Engineer: The target is a DUF1330 domain-containing protein from Hyphomicrobiales, possibly just one domain of it: MKSFIATYDIEAAPGDPHNTFLEAAVARGWTDTLRVGDRSERLPNSTLIGNFRNLDDAHRSFEAAITDANETMSPATLTVERRYIVERASGGRLLARKTQWVKRNIARLNSLLRPKARKEGRDAK

The starting binder is a nanobody of 115 residues: QLQLVESGGGLVQAGGSMRLSCAASRNINDSVVGWHRQAPGKQRELVAKIFRSFTYYADSVKGRFTISRDNTKNTVYLQMNSLKVEDTAVYYCAAEENRTGDEYWGQGTQVTVSS

In silico complex, binder last:
């Protein structure tokens, strides 16, 4: 078994095409989470990982999930506008910033709280 | 924590049918639940999975086996029809929580198909 990562775009449609596809893909060996030590971290949006024999099997599994999702969504349709699937090296690194940490410590934040409660991102220590 | 208990295994003649049950100690709607099997001297292999309304089957069992669940009982079933001697194995129920990736395994139940 080899590890693959897929990233994709789904065309907007009635219903919930993103979630329907995700559920179909999970049933076929894909996941949107990565095990990091004792915990799991959510992968970026529209990003899945899975273990398959080879790249062709990864593509077939992805295609089958599209078919399954379309059967569930009928008569609405699900269109994957583009996809990219590649074998990934083991030991990849997932970095995520906590929303509250970003809001408080770095940067971007639209806090209605005042400057003392919100740090400027310039000194990110 | 999630406990899984398999039942329904035993001896059956080739061509026969058998139904396995996997009872979970709590709700499993957010888990991928599957049946795996291991024959003596073989690697464990996936047989079938279910997540929400979606199912998957190994090619060797497609058309003969059906996975299903009863959410009111937190139970997943494997209906095995047209059994072959090659289906002889220990059958394990496994659940993987979608959000955490945590895996849980049952103790296994023996299925023996005699000719």
């Amino acid at each position: 078994m080899k590890s693959f990562i897929a990233t994709y775009d789904i065309e907007a449609a009635p219903g919930d095409p993103h979630n329907t596809f995700l559920e179909a893909a999970v049933a076929r060996g894909w996941t949107d989470t990565l095990r990091v030590g004792d915990r799991s971290e959510r992968l970026p949006n529209s990003t899945l990982i899975g273990n398959f024999r080879n790249l062709d099997d990864a593509h077939r599994s992805f295609e089958a999930a599209i078919t399954d999702a379309n059967e569930t969504m009928s008569p609405a349709t699900l269109t994957v506008e583009r996809r990219y699937i590649v074998e990934r090296a083991s030991g990849g690194r997932l970095l995520a910033r906590k929303t509250q940490w970003v809001k408080r410590n770095i940067a971007r934040l639209n806090s209605l709280l005042r400057p003392k409660a919100r740090k400027e991102g310039r000194d990110a220590k | 924590q999630l406990q899984l208990v398999e039942s329904g295994g035993g001896l059956v003649q080739a061509g026969g049918s058998m139904r396995l049950s996997c009872a979970a100690s709590r709700n499993i709607n957010d888990s991928v639940v599957g049946w795996h099997r291991q024959a003596p001297g073989k690697q464990r292999e996936l047989v079938a999975k279910i997540f929400r309304s979606f199912t998957y089957y190994a090619d060797s069992v497609k058309g003969r086996f059906t996975i299903s669940r009863d959410n009111t009982k937190n139970t997943v079933y494997l209906q095995m029809n047209s059994l072959k001697v090659e289906d002889t194995a220990v059958y394990y129920c496994a659940a993987e929580e979608n959000r955490t990736g945590d895996e849980y395994w049952g103790q296994g139940t023996q299925v023996t198909v005699s000719s």

How does it sit on the target?

Analyst: It has no reliable placement, so its contacts are unknown. Every structure and outcome here is a model prediction, not an experimental result. Numbering runs sequentially along each chain, without an antibody scheme, and substitutions are always in the binder.

Engineer: Does R99Y, in CDR3, compromise recognition of the target?

Analyst: Yes, predicted recognition is compromised. Trading a positive charge for an aromatic ring leaves the pose unresolved, so no contact explains the loss. The start remains the incumbent, the best design so far, on which each trial builds.

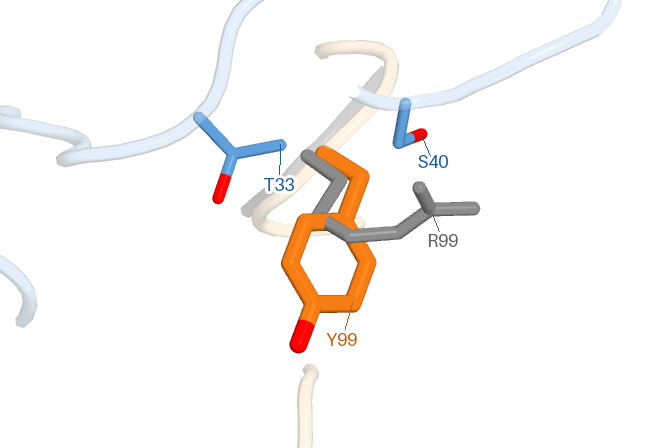
R99Y with target T33 and S40, the old binder overlaid on the new pose; in close-ups the old side chain is gray, the new one orange and target residues blue. In every panel, a dashed line is a polar contact in that particular model; the discussion ignores those that don't recur across predictions.

Engineer: Would a variant with Y56E in CDR2, plus T100Y and D102W in CDR3, outcompete the incumbent?

Analyst: No, it is expected to lose. CDR2 gains an acid and CDR3 gains bulky rings, but the placement stays uncertain and no single substitution can be blamed.

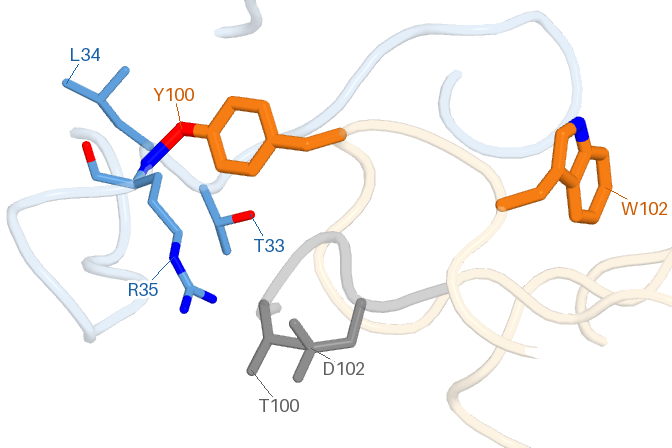
T100Y and D102W with target T33, L34 and R35, the old binder overlaid on the new pose.

Engineer: Do R52N, T55H and Y56E, all in CDR2, make the association less stable?

Analyst: Yes, the modelled association becomes less stable. The loop shifts toward negative charge, though without a dependable pose I cannot tie that to the result.

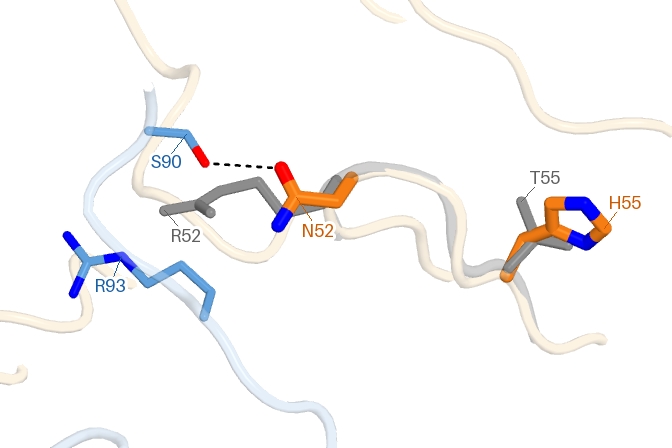
R52N and T55H with target S90 and R93, the old binder overlaid on the new pose.

Engineer: How does S53R, replacing a small CDR2 serine, affect affinity?

Analyst: Predicted affinity increases, and a credible pose appears. Binder R53 hydrogen-bonds to target T20, forms a salt bridge with E23 and rests against T72, all helical residues. Arginine probably supplies reach and a complementary charge that serine lacks. S53R is carried forward.

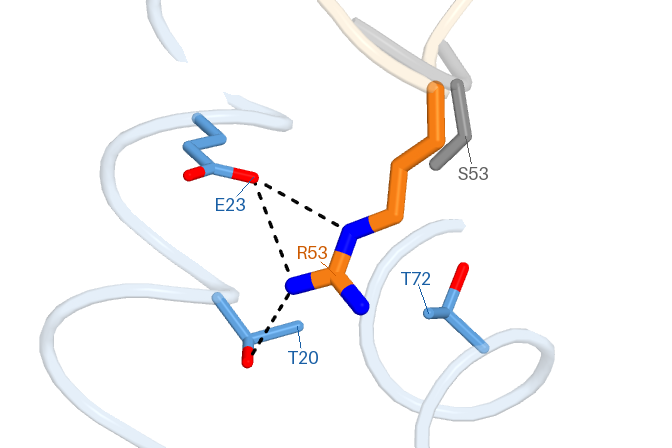
S53R with target T20, E23 and T72.

Engineer: Say whether R53T, F54Y and Y56H together raise binding.

Analyst: Besides those R53 contacts, the incumbent has F54 nestled among target E23, A24, D68, A69 and T72, and Y56 against target R28. The combination lowers predicted binding, and the pose becomes uncertain. Losing the arginine's salt bridge may contribute, but the effects are not separated.

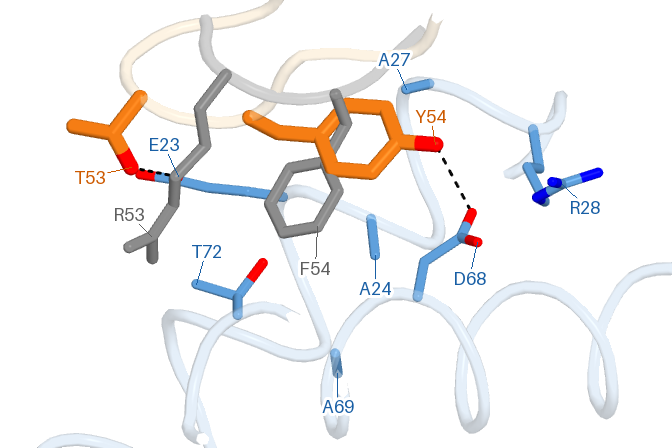
F54Y and R53T with target E23, A24, A27, R28, D68, A69 and T72.

Engineer: Does F54I alone, replacing the ring among those helical residues, compromise recognition?

Analyst: Yes, predicted recognition is severely compromised, and the binder has no clear placement. Isoleucine is also hydrophobic, so this patch seems to need more than a greasy side chain, probably phenylalanine's broad, flat shape.

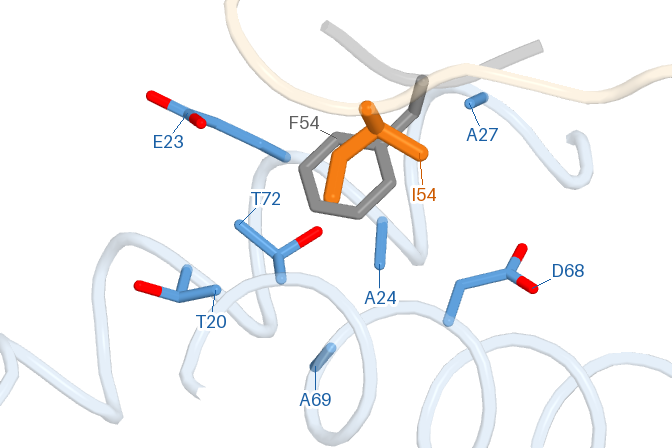
F54I with target T20, E23, A24, A27, D68, A69 and T72.

Engineer: Binder R52 lies against target E23 and forms a salt bridge with it. Would R52M outcompete the incumbent?

Analyst: Plausibly not; they look evenly matched in the predictions. M52 only grazes target A27, and the binder adopts a different pose. The salt bridge may be dispensable, although the rearrangement clouds that inference. R52 stays.

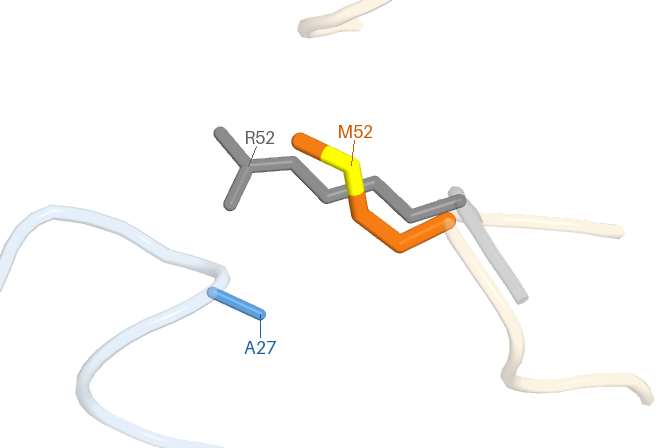
R52M with target A27, the old binder overlaid on the new pose.

Engineer: Do F54R, N98H and G101T make the association less stable?

Analyst: F54 covers the helical patch, while in CDR3, N98 makes a backbone hydrogen bond with target T33 and G101 brushes target S40. With these replaced, the modelled association becomes much less stable. No trustworthy pose remains. Given F54I, I suspect the missing ring, without clearing the other substitutions.

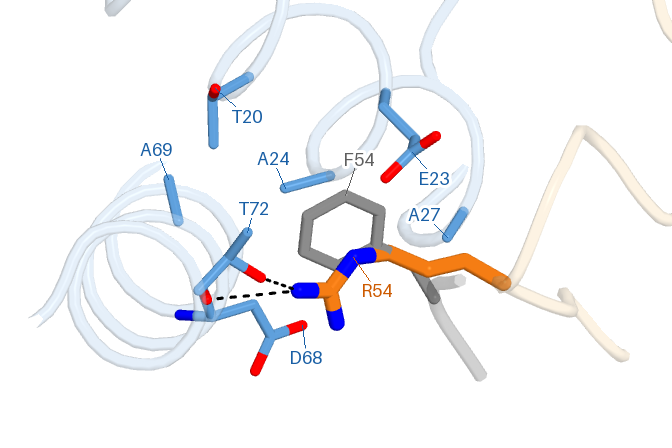
F54R with target T20, E23, A24, A27, D68, A69 and T72.

Engineer: Evaluate the effect of S31Y, R53S and R99Y on affinity.

Analyst: Binder S31, in CDR1, has no consistent partner, R53 engages target T20, E23 and T72, and R99 skims target T33 and S40. Computed affinity decreases, and the new contacts cannot be assigned. Undoing S53R is a plausible cause, though R99Y was also unfavorable in the starting design.

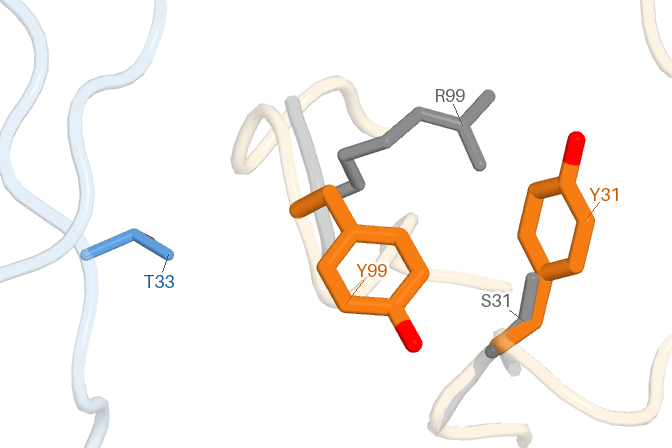
R99Y and S31Y with target T33, the variant overlaid on the earlier design's pose.

Engineer: Does F54R by itself, putting arginine where the ring meets the target's helices, raise binding?

Analyst: It doesn't; it lowers predicted binding sharply and leaves the pose unresolved. F54R therefore needs no accompanying CDR3 substitutions to do harm. Target E23 and D68 might seem to invite a positive charge, but the patch also includes A24 and A69 and apparently favors nonpolar packing.

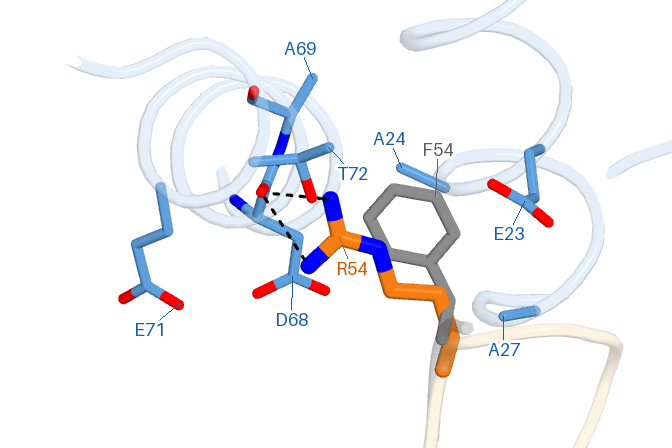
F54R with target E23, A24, A27, D68, A69, E71 and T72.

Engineer: Do R53K, F54A and R99E compromise recognition?

Analyst: They replace the arginine paired with target E23, the neighboring ring, and the arginine lightly touching target T33 and S40. Predicted recognition is badly compromised, with no reliable placement. Alanine removes most of the packing surface at position 54, a likely cause, so this says little about whether lysine could serve at 53.

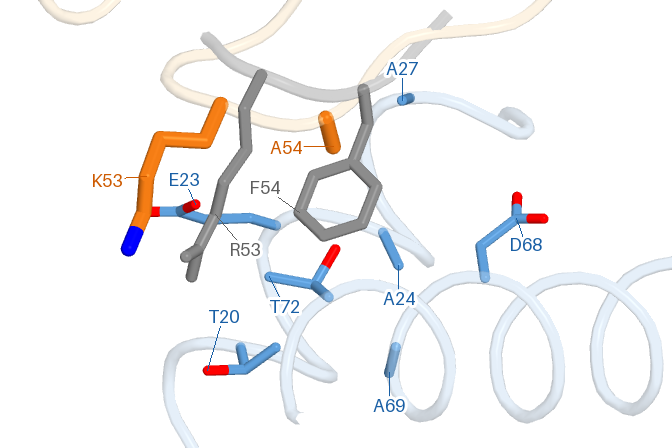
F54A and R53K with target T20, E23, A24, A27, D68, A69 and T72.

Engineer: Would a variant with R52Y, F54N and T100W outcompete the incumbent?

Analyst: At present R52 pairs with target E23, F54 lies on the helices, and T100 makes backbone hydrogen bonds with target R35 and S40. The variant is expected to lose by a wide margin, and its pose is unclear. A small polar residue in place of F54 fits the earlier losses, though either new ring could also interfere.

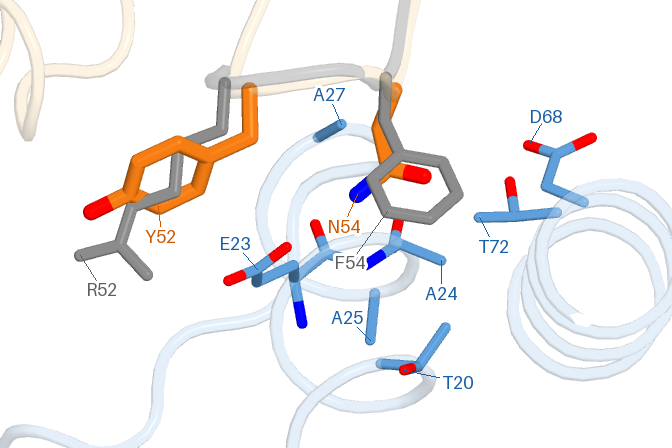
F54N and R52Y with target T20, E23, A24, A25, A27, D68 and T72, the variant overlaid on the earlier design's pose.

Engineer: Binder K49, in CDR2, makes only glancing contact with target A27, R28 and G29. Does K49V make the association less stable?

Analyst: Yes, the predicted association becomes far less stable, and the binder cannot be placed with confidence. Such light contacts do not explain so large a loss. Lysine's length or charge may matter, and short, branched valine offers neither.

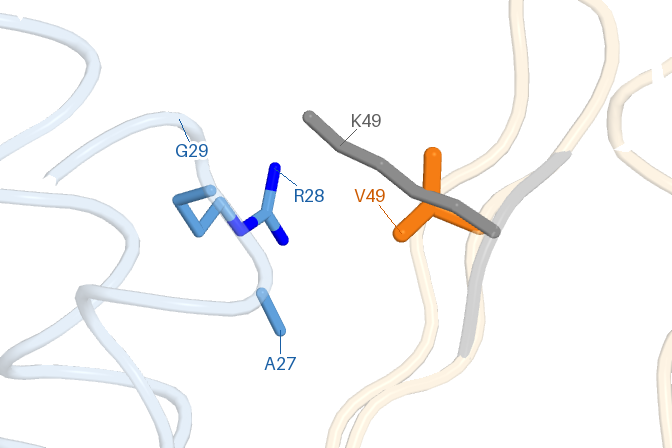
K49V with target A27, R28 and G29, the variant overlaid on the earlier design's pose.

Engineer: What does K49Y, putting a larger residue at that same light contact, do to affinity?

Analyst: Predicted affinity decreases greatly, again without a settled pose. Bulk alone seems no replacement for lysine. A flexible, positive side chain may suit this spot, where a target helix gives way to a loop, since helix ends of this kind often expose backbone carbonyls.

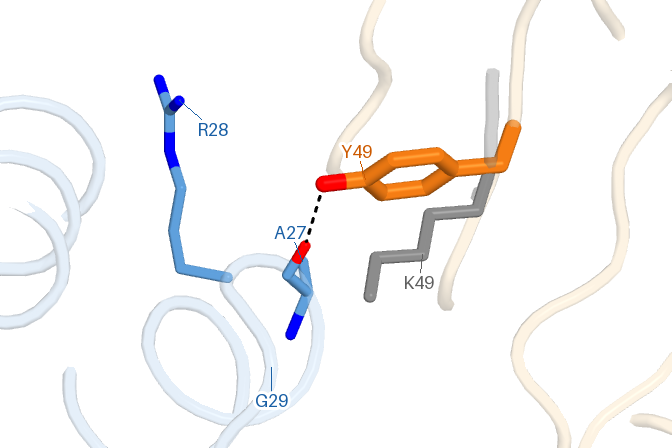
K49Y with target A27, R28 and G29.

Engineer: Binder N98 has its backbone hydrogen bond with target T33. Say whether N98K raises binding.

Analyst: It does, and the predicted gain is large. K98 keeps that bond, adds a salt bridge with target D32 and leans against target L22. Lysine's long hydrocarbon stem and charged tip probably reach partners that asparagine cannot. N98K joins S53R in the incumbent.

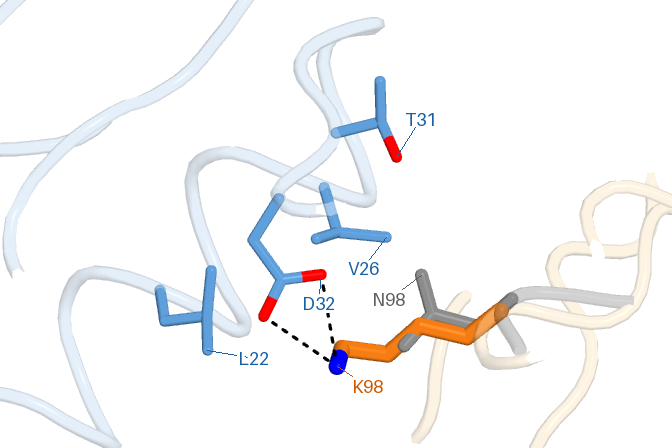
N98K with target L22, V26, T31 and D32.

Engineer: Do K49R, Y56F and T100D compromise recognition?

Analyst: In this incumbent, K49 brushes target A27 and G29, Y56 rests on target R28, and T100 has backbone hydrogen bonds with target R35 and S40. With the substitutions, predicted recognition improves, and all three are carried forward.

R49 hydrogen-bonds to the backbone of target V26 and A27, while F56 still lies against R28. D100 keeps the backbone bond with target R35 but not with S40, and binder K98 loses its contact with target L22. Arginine's ability to donate hydrogen bonds to neighboring carbonyls could explain the gain, but this trial does not isolate it.

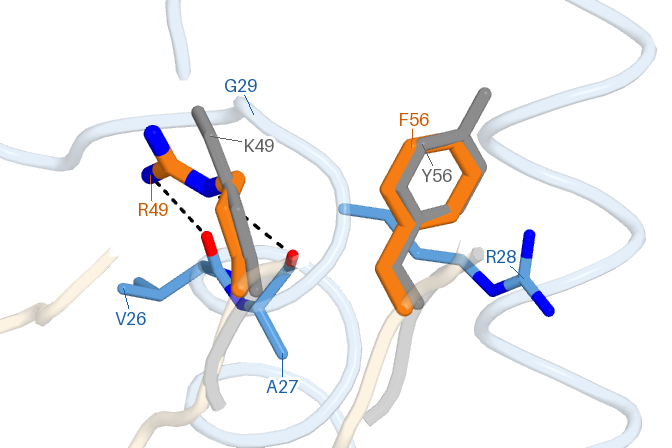
K49R and Y56F with target V26, A27, R28 and G29.

Engineer: Would F56Y, restoring the hydroxyl on the ring against target R28, outcompete the incumbent?

Analyst: Plausibly not; their predicted binding is about equal. Y56 meets target R28 as F56 does, suggesting that the hydroxyl matters little. The preceding gain therefore probably comes from K49R, T100D or both. F56 stays.

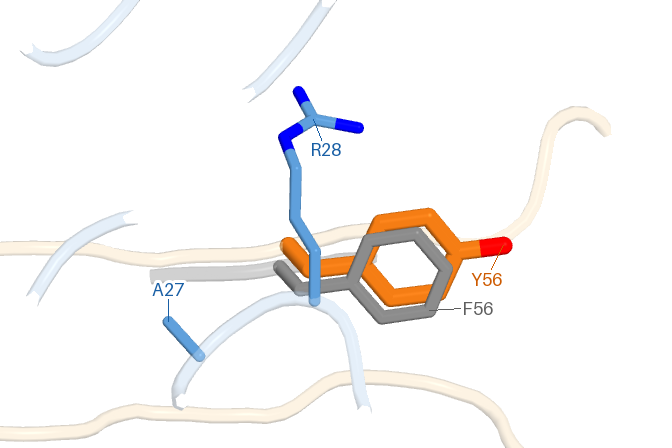
F56Y with target A27 and R28.

Engineer: Which design comes out best overall?

Analyst: The one carrying K49R, S53R, Y56F, N98K and T100D. It is predicted to bind far better than the start, with moderate confidence in its interface. Its sequence is: QLQLVESGGGLVQAGGSMRLSCAASRNINDSVVGWHRQAPGKQRELVARIFRRFTFYADSVKGRFTISRDNTKNTVYLQMNSLKVEDTAVYYCAAEEKRDGDEYWGQGTQVTVSS

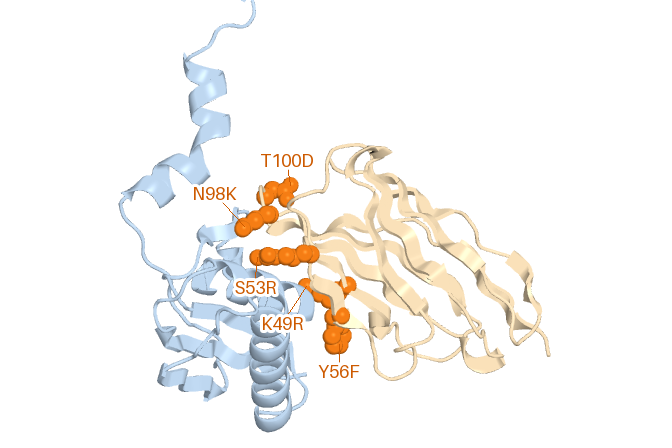
The whole final complex, with the target pale blue, the binder pale orange and side chains that differ from the start as orange spheres.

Engineer: What does this target want from a binder?

Analyst: The predictions favor a CDR2 that lays aromatic and positive side chains across the target's helices. Binder F54 contacts target T20, E23, A24, D68, A69 and T72, and every variant replacing it fares worse. F51, never varied, lies against target E23, V26 and A27. Position 53 favors arginine, which reaches target T20 and E23. R52 also pairs with E23, although methionine does about as well in another pose. Position 49 appears to need a long, positive side chain near the target's backbone at V26 and A27, while 56 accepts phenylalanine or tyrosine against target R28.

In CDR3, the predictions favor lysine at 98, though its salt bridge with target D32 is not among the final model's main contacts. There, target R35 is held by a backbone hydrogen bond with binder D100 and a salt bridge with binder D102.

They argue against isoleucine or arginine at 54, valine or tyrosine at 49, and a return to serine at 53. They also caution against treating a lightly contacting residue as free to change, or assuming that nearby target acids make a positive charge welcome where a ring already fits.